Mutating a minibinder against the bromodomain of mouse bromodomain-containing protein 7

The target is the bromodomain of mouse bromodomain-containing protein 7: VEQTPLQEALNQLMRQLQRKDPSAFFSFPVTDFIAPGYSMIIKHPMDFSTMKEKIKNNDYQSIEELKDNFKLMCTNAMIYNKPETIYYKAAKKLLHSGMKILSQE

The starting minibinder is: SRTEKAETYYVLGNAYAHYKKGNYKTALRILKILLKIAKNPEDKKKVRELIKLLEAGSKEFAKKIVAFMEELHKALQ

Co-folded model of the target and the binder:
């Protein structure tokens, strides 16, 4: 199936962003099973697999929308997790490095 | 501490999710990170065992990681 030029650009950005998450902490949706109370605290969950599915479904109209979802993913982790945890620290680092990538586009 | 146990549980859950998808190298990387940050000696011992099982391709891995997660979940109640 042929992809649009926007889908191609978004997929290229996704590969760059995921390289900044080498432990793949953000690859899959957070479930209440692994994170008790998550759905009560986080009303708009986001993760890389969901972002990839949205690209596949042509749900993004711009790079800015991808950027918004990327920010949401990282900020959700910083809301749910305490600052001293590895997930909070990973989210903060990922947010900064990923926003640099997205600002160059 | 309670925060530490919750973090261990969450990290294990992510490792297990990758394992179920066949992403064994990623699951291993996550477990090695957990080993570095864990402070409880008993938890570190269990993580070392999980790493060895995953490296060996042992089917016991799934049973052991679920058992450890259940233990932590109960402790967090």
């Amino acid at each position: 199936v042929e992809q649009t030029p926007l889908q191609e650009a978004l997929n290229q950005l996704m590969r760059q962003l995921q390289r900044k998450d080498p432990s793949a902490f953000f690859s899959f949706p957070v479930t209440d099973f692994i994170a008790p109370g998550y759905s009560m605290i986080i009303k708009h969950p986001m993760d890389f697999s969901t972002m990839k599915e949205k690209i596949k479904n042509n749900d993004y109209q711009s790079i800015e929308e991808l950027k918004d979802n990327f920010k949401l993913m990282c900020t959700n982790a910083m809301i749910y997790n305490k600052p001293e945890t590895i997930y909070y620290k990973a989210a903060k680092k990922l947010l900064h490095s990923g926003m640099k990538i997205l600002s160059q586009e | 501490s309670r925060t530490e146990k919750a973090e261990t549980y969450y990290v294990l859950g992510n490792a297990y999710a990758h394992y179920k998808k066949g992403n064994y190298k990623t699951a291993l990387r996550i477990l090695k990170i957990l080993l570095k940050i864990a402070k409880n000696p008993e938890d570190k011992k269990k993580v070392r065992e999980l790493i060895k099982l995953l490296e060996a391709g042992s089917k016991e891995f799934a049973k052991k990681i679920v058992a450890f997660m259940e233990e932590l979940h109960k402790a967090l109640q």

All structures and binding effects here are computed predictions, so experiments might show something different.

What does G13I do in the binder's first helix? It is predicted to be very harmful. Glycine only grazes the target's I34, and with isoleucine the binder cannot be placed reliably on the target. There may be no room for a branched side chain here. The starting design remains the incumbent, the best design so far.

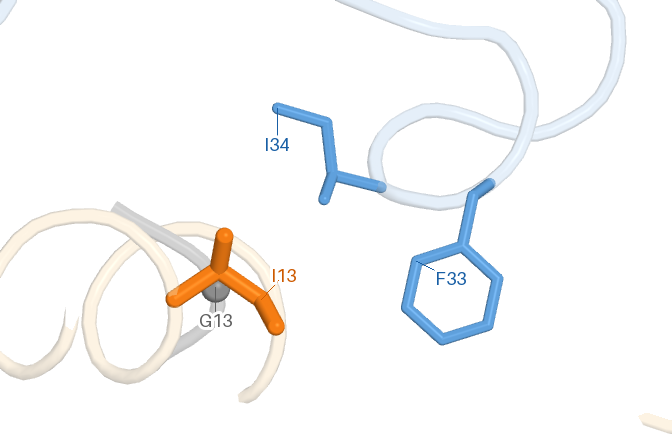
G13I is shown with target F33 and I34, with the old side chain gray, the new one orange and the target's residues blue. These views use one predicted model apiece and draw its polar contacts as dashes; the text goes by what most predictions agree on, which may be fewer bonds.

How does N14L, one residue along, fare? This candidate comes out far behind in the prediction. Asparagine lies against the target's Y87 and hydrogen-bonds to it, whereas the leucine version has no dependable bound arrangement. Leucine is bulkier and cannot form that bond, and this comparison alone does not separate the two effects.

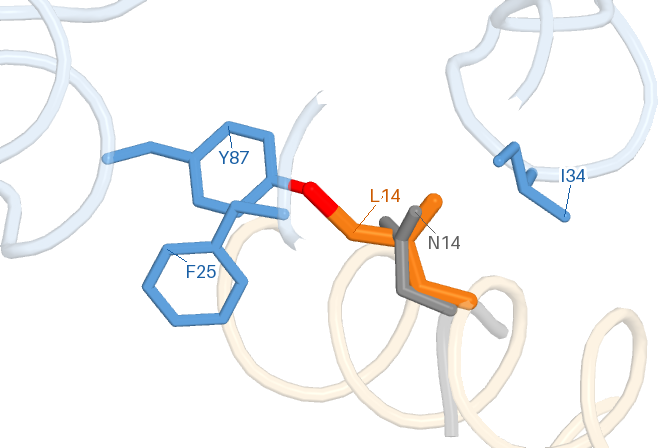
N14L is shown with target F25, I34 and Y87.

What happens with Y10Q, also in the first helix? It is far superior by the score and becomes the incumbent. Tyrosine touches the target's V30, I34, A35 and Y87. Glutamine keeps the contacts with I34 and Y87, and its backbone hydrogen-bonds to Y87. Elsewhere, binder N14 loses its bond to target Y87, and binder I30 and I33 leave target F25. Since the design improves despite these losses, a slimmer, polar side chain may let the helix settle better than the large ring does.

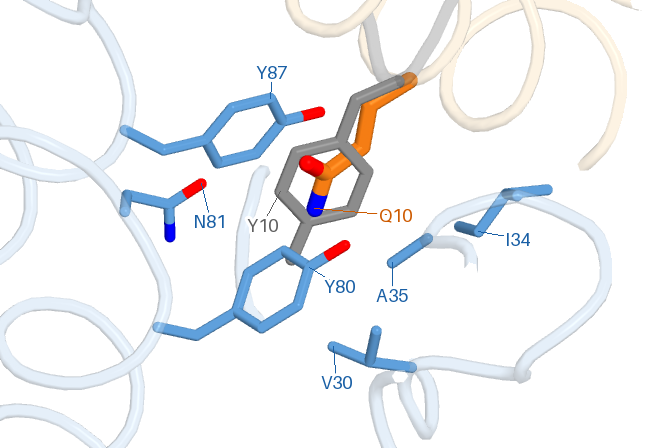
Y10Q is shown among target V30, I34, A35, Y80, N81 and Y87.

With Y10Q in place, what does the neighboring mutation V11M do? It is predicted to be harmful. Valine touches the target's Y87, while methionine also reaches F25 and I86. Binder N14 regains its bond to target Y87 but leaves F25, and binder R29 and I30 pick up target S23 and F25, respectively. The added contacts do not explain the setback, though the longer side chain may shift how the helix sits.

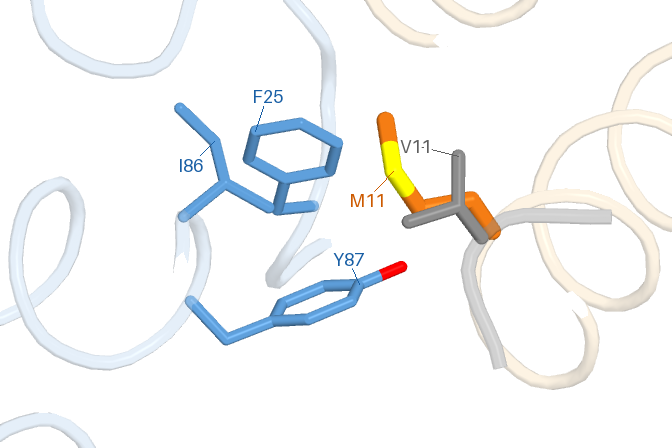
V11M is shown with target F25, I86 and Y87.

How does G13R compare with the incumbent? It is far inferior by the score. Glycine's faint contact with target I34 gives way to a complex that cannot be modelled with confidence. Long, charged arginine fares like hydrophobic isoleucine, which suggests that size is the problem at this spot on the first helix.

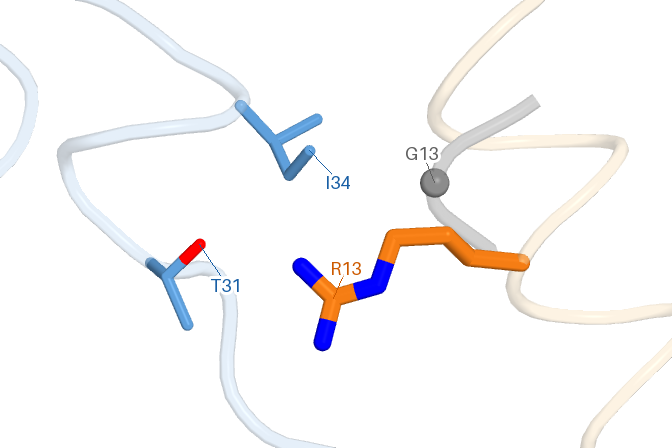
G13R is shown beside target T31 and I34.

What about T3I, near the start of the first helix? The prediction puts it far behind. Threonine hydrogen-bonds to the target's K82, while isoleucine merely rests against that lysine, and binder Q10 loses touch with target I34. Both side chains branch close to the backbone, so the missing hydroxyl is a plausible cause.

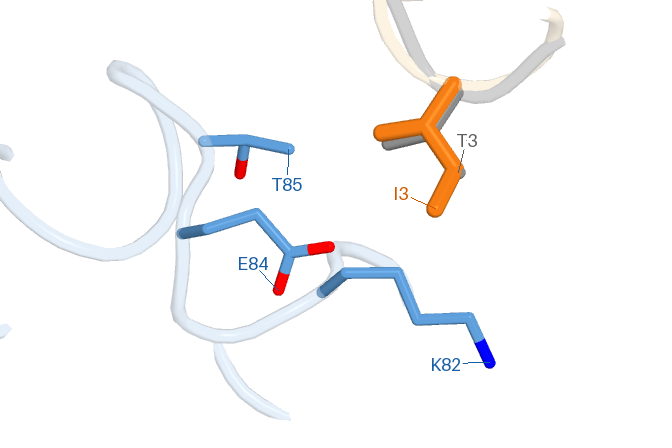
T3I is shown with target K82, E84 and T85.

And how does T3Y do at the same position? It is predicted to be very harmful. Where threonine bonds to target K82, tyrosine leaves the binder without a trustworthy placement. Tyrosine has a hydroxyl too, but holds it at the end of a large ring, probably too far out to serve the same purpose.

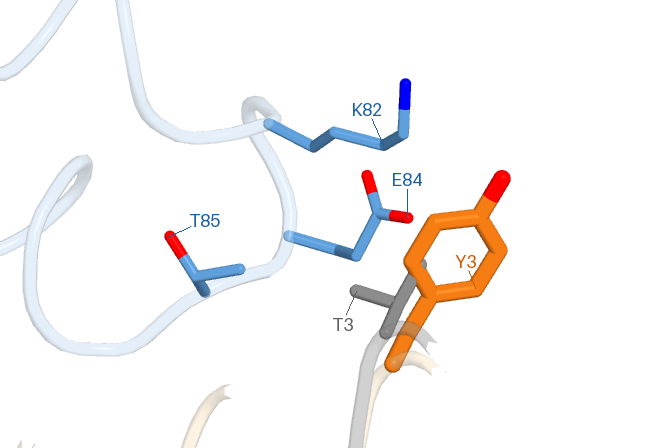
T3Y is shown with target K82, E84 and T85.

What is the effect of E7I, a turn further along the helix? This candidate comes out far behind in the prediction. Glutamate lies along the target's T85 and I86 and hydrogen-bonds to the I86 backbone, where a loop enters a helix. With isoleucine, no convincing complex emerges. Backbone groups at a helix end often need a polar partner, which a hydrocarbon side chain cannot supply.

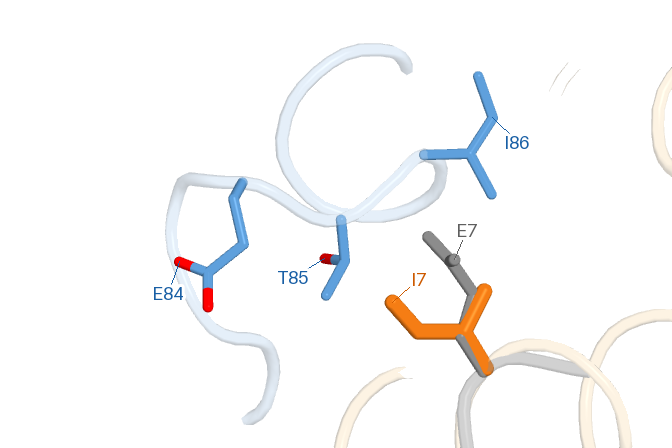
E7I is shown with target E84, T85 and I86, with the variant laid onto the earlier design's pose.

How does E7D fare? It is inferior by the score. Aspartate keeps glutamate's contacts with target T85 and I86, including the backbone bond. Binder V11 and I30 gain contact with target I86 and F25, respectively, and binder N14 bonds to target Y87, but the backbone of binder Q10 loses its own bond to Y87. The shorter side chain may hold its partner only by drawing the helix into a less favorable position.

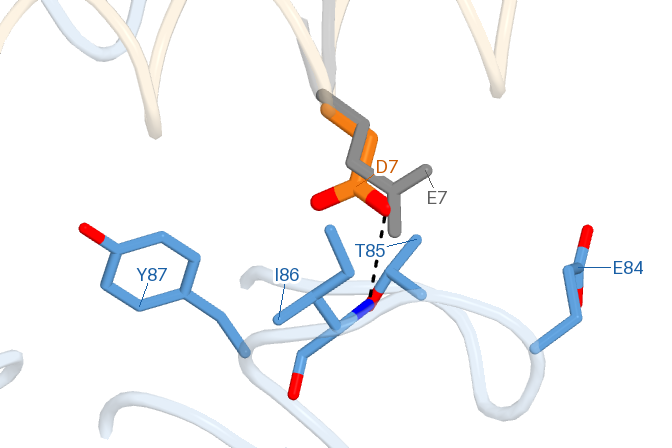
E7D is shown with target E84, T85, I86 and Y87.

What does I33A do in the binder's second helix? The mutation is predicted to be very harmful. In the incumbent, isoleucine sits against the target's S23, and with alanine the binding arrangement becomes uncertain. The larger hydrophobic side chain may support this edge of the interface, the binder's own fold, or both.

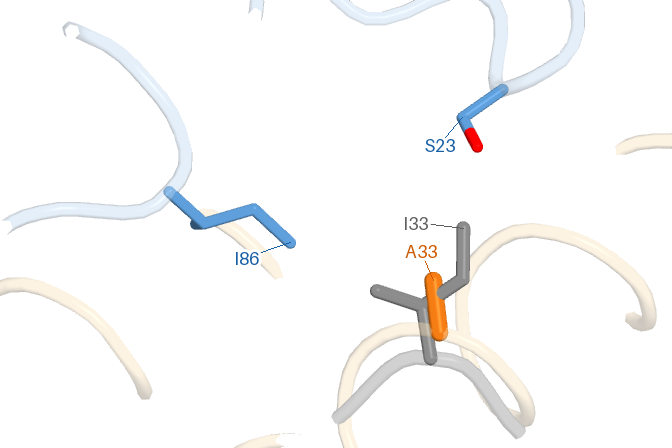
I33A is shown with target S23 and I86.

Back in the first helix, what comes of E7Q? It is predicted to be harmless but brings no clear gain, so the incumbent keeps glutamate. Glutamine makes the same contacts with target T85 and I86 and the same bond to the I86 backbone. Together with the aspartate result, this suggests that reach and hydrogen bonding matter more here than negative charge.

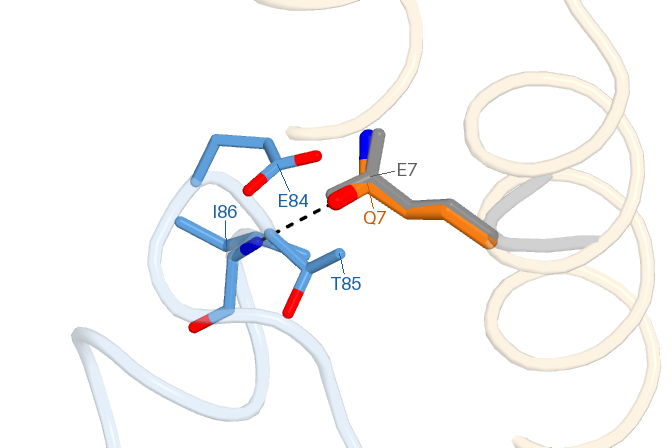
E7Q is shown with target E84, T85 and I86.

How does N14A compare? It comes out ahead in the prediction, making Y10Q+N14A the incumbent. Before the mutation, asparagine leans on target F25 and no longer bonds to Y87, while alanine only brushes those rings. Binder Y9 gains contact with target F33 and P36, and binder Q10 loses target I34. Given leucine's poor showing in the starting design, a small side chain probably lets the first helix fit more comfortably beside the aromatic rings.

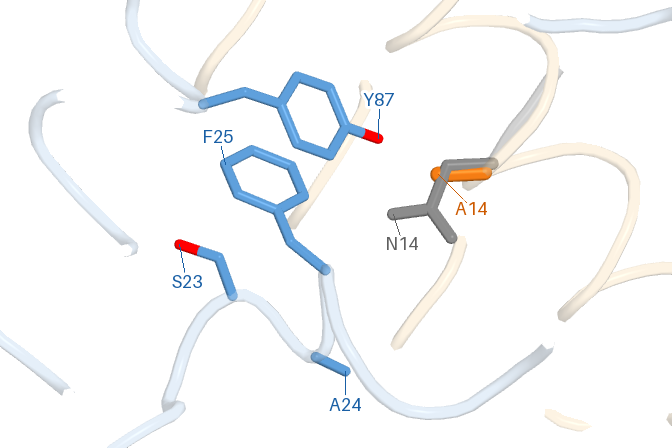
N14A is shown with target S23, A24, F25 and Y87.

What does V11M do now that alanine occupies position 14? It is far inferior by the score. Methionine again extends valine's contact with target Y87 to F25 and I86. Binder R29 now touches target P22 and S23 but loses its bond to the P22 backbone, binder H18 leaves target A24, and binder I33 reaches target I86. Extra bulk at position 11 seems to disturb the neighboring interface even with a smaller residue nearby.

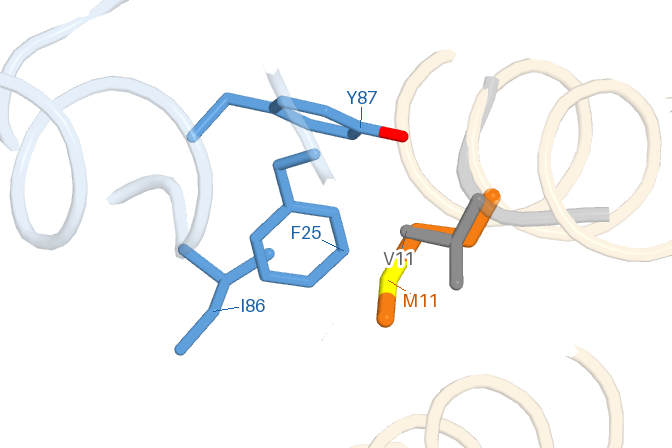
V11M is shown beside target F25, I86 and Y87.

What happens with E7R? The prediction places it far behind the incumbent. Glutamate fits against target T85 and I86 and bonds to the I86 backbone, but the arginine version cannot be positioned with any certainty. Arginine is longer and positively charged, and its side chain donates hydrogen bonds, so it probably cannot replace the acceptor that glutamate and glutamine both offer.

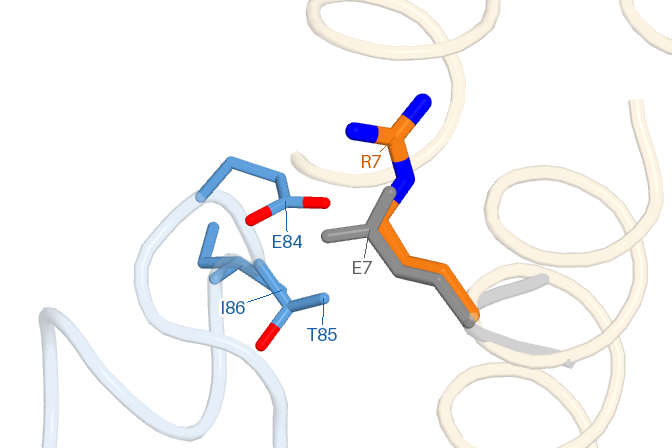
E7R is shown with target E84, T85 and I86, with the variant superimposed on the earlier design's pose.

How does I33E fare in the second helix? It is predicted to be harmful. Isoleucine rests on target S23, whereas glutamate only skims S23 and I86, although binder I30 now meets target S23. Along with the alanine result, this points to a preference for a substantial hydrophobic side chain at position 33.

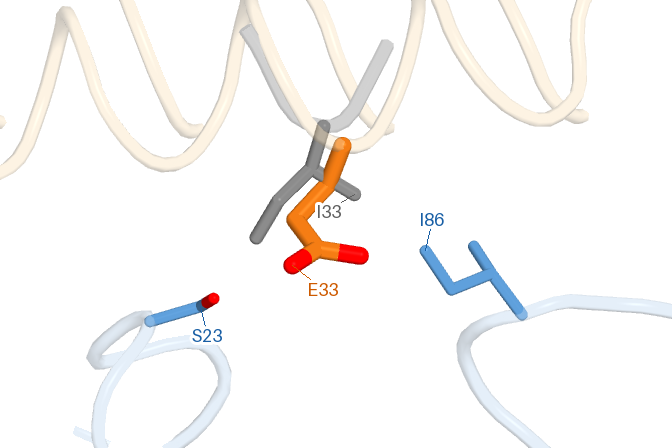
I33E is shown with target S23 and I86.

What is the effect of V11F? This candidate comes out far behind in the prediction. Like methionine, phenylalanine adds target F25 and I86 to valine's contact with Y87. New hydrogen bonds join binder E7 to the target's Y87 backbone and binder Q10 to target N81, and binder R29 touches target S23. These gains do not account for the result, but both larger replacements do worse than valine, suggesting that space is tight.

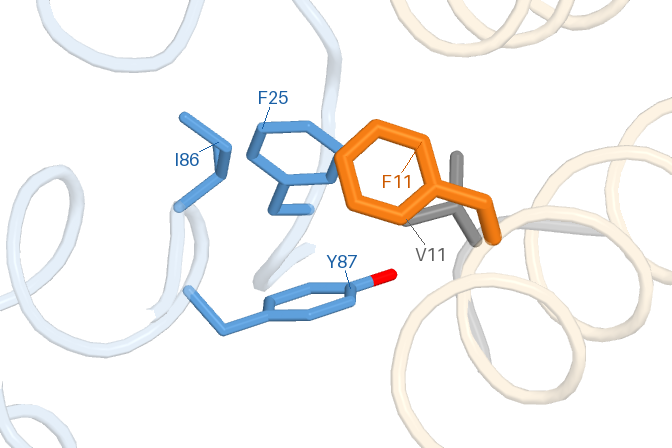
V11F is shown with target F25, I86 and Y87.

What does Y9L do in the first helix? It is predicted to be helpful, and Y9L+Y10Q+N14A becomes the incumbent. Tyrosine touches the target's loop residues F33, I34 and P36 and hydrogen-bonds to the F33 backbone. Leucine keeps only the contacts with I34 and P36, nonpolar partners that suit it. Meanwhile, binder Q10 gains contact with target A35 and a hydrogen bond to N81, and binder H18 bonds to target S27. The smaller side chain may allow a better fit along the rest of the helix.

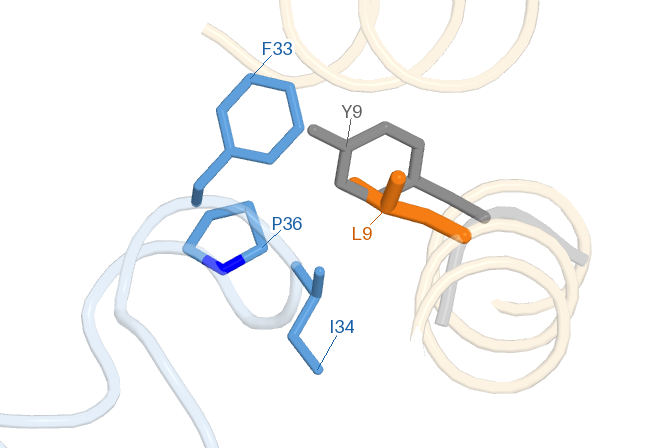
Y9L is shown with target F33, I34 and P36.

How does T26L, in the second helix, compare? It comes out about level in the prediction and is not carried forward. Threonine scarcely reaches the target's A24, while leucine settles against it. That added contact appears to contribute little.

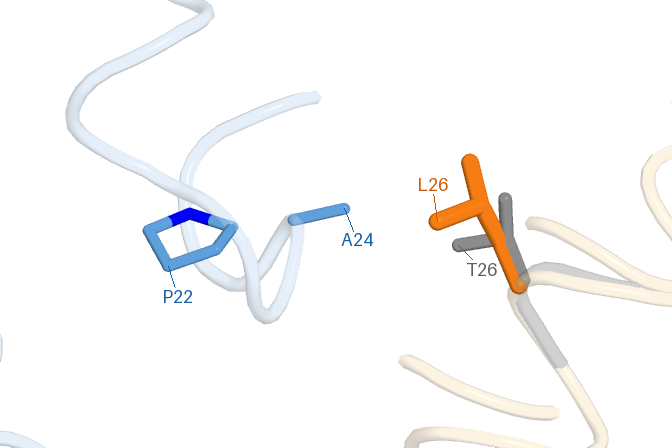
T26L is shown with target P22 and A24.

Which design is best overall? It is Y9L+Y10Q+N14A, which is far superior to the starting design by the score and has a confidently predicted interface.

Its sequence is: SRTEKAETLQVLGAAYAHYKKGNYKTALRILKILLKIAKNPEDKKKVRELIKLLEAGSKEFAKKIVAFMEELHKALQ

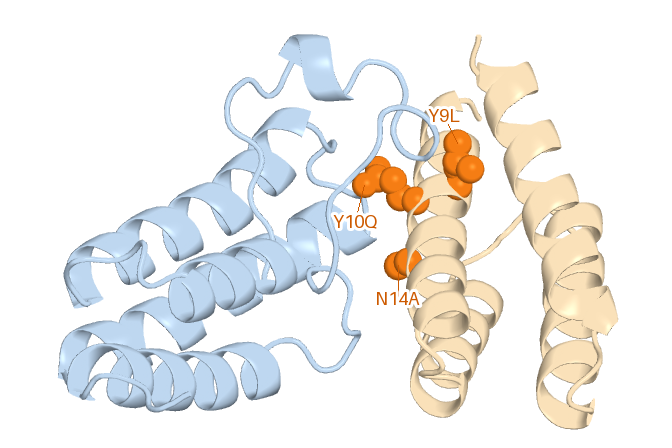
The whole final complex is shown with the target pale blue, the binder pale orange and the side chains that differ from the start as orange spheres.

What, then, does this target want from a binder? The predictions favor a first helix that combines well-placed polar groups with modestly sized side chains. At binder position 7, they favor glutamate or glutamine, able to reach the target's I86 backbone. Leucine at position 9 suits target I34 and P36, and glutamine at position 10 lies against target A35 and Y87 while hydrogen-bonding to N81 and, through its backbone, to Y87. Beside the target's F25, I34 and Y87, the smallest residues tried do best: valine at binder position 11, glycine at 13 and alanine at 14. Threonine is preferred at position 3, although its bond to target K82 is not among the final contacts, and hydrophobic isoleucine is preferred at position 33, against target S23.

The rest of the modelled interface involves positions that no candidate changes, so their preferences are untested. Binder A17, H18 and K21 gather around target F28, with H18 also bonding to target S27 and the A24 backbone. In the second helix, binder R29 bonds to the target's P22 backbone, while binder I30 and I37 meet target F25 and I86, respectively. In the fourth helix, binder M69, E70 and H73 lie against target F33, and binder L76 touches target P36.

The predictions argue against added bulk at binder positions 3, 11, 13 and 14, a shorter, nonpolar or positively charged side chain at 7, and a small or acidic one at 33. They also favor fit over sheer extent of contact: every retained mutation makes a side chain smaller, while several candidates that touch more of the target come out behind.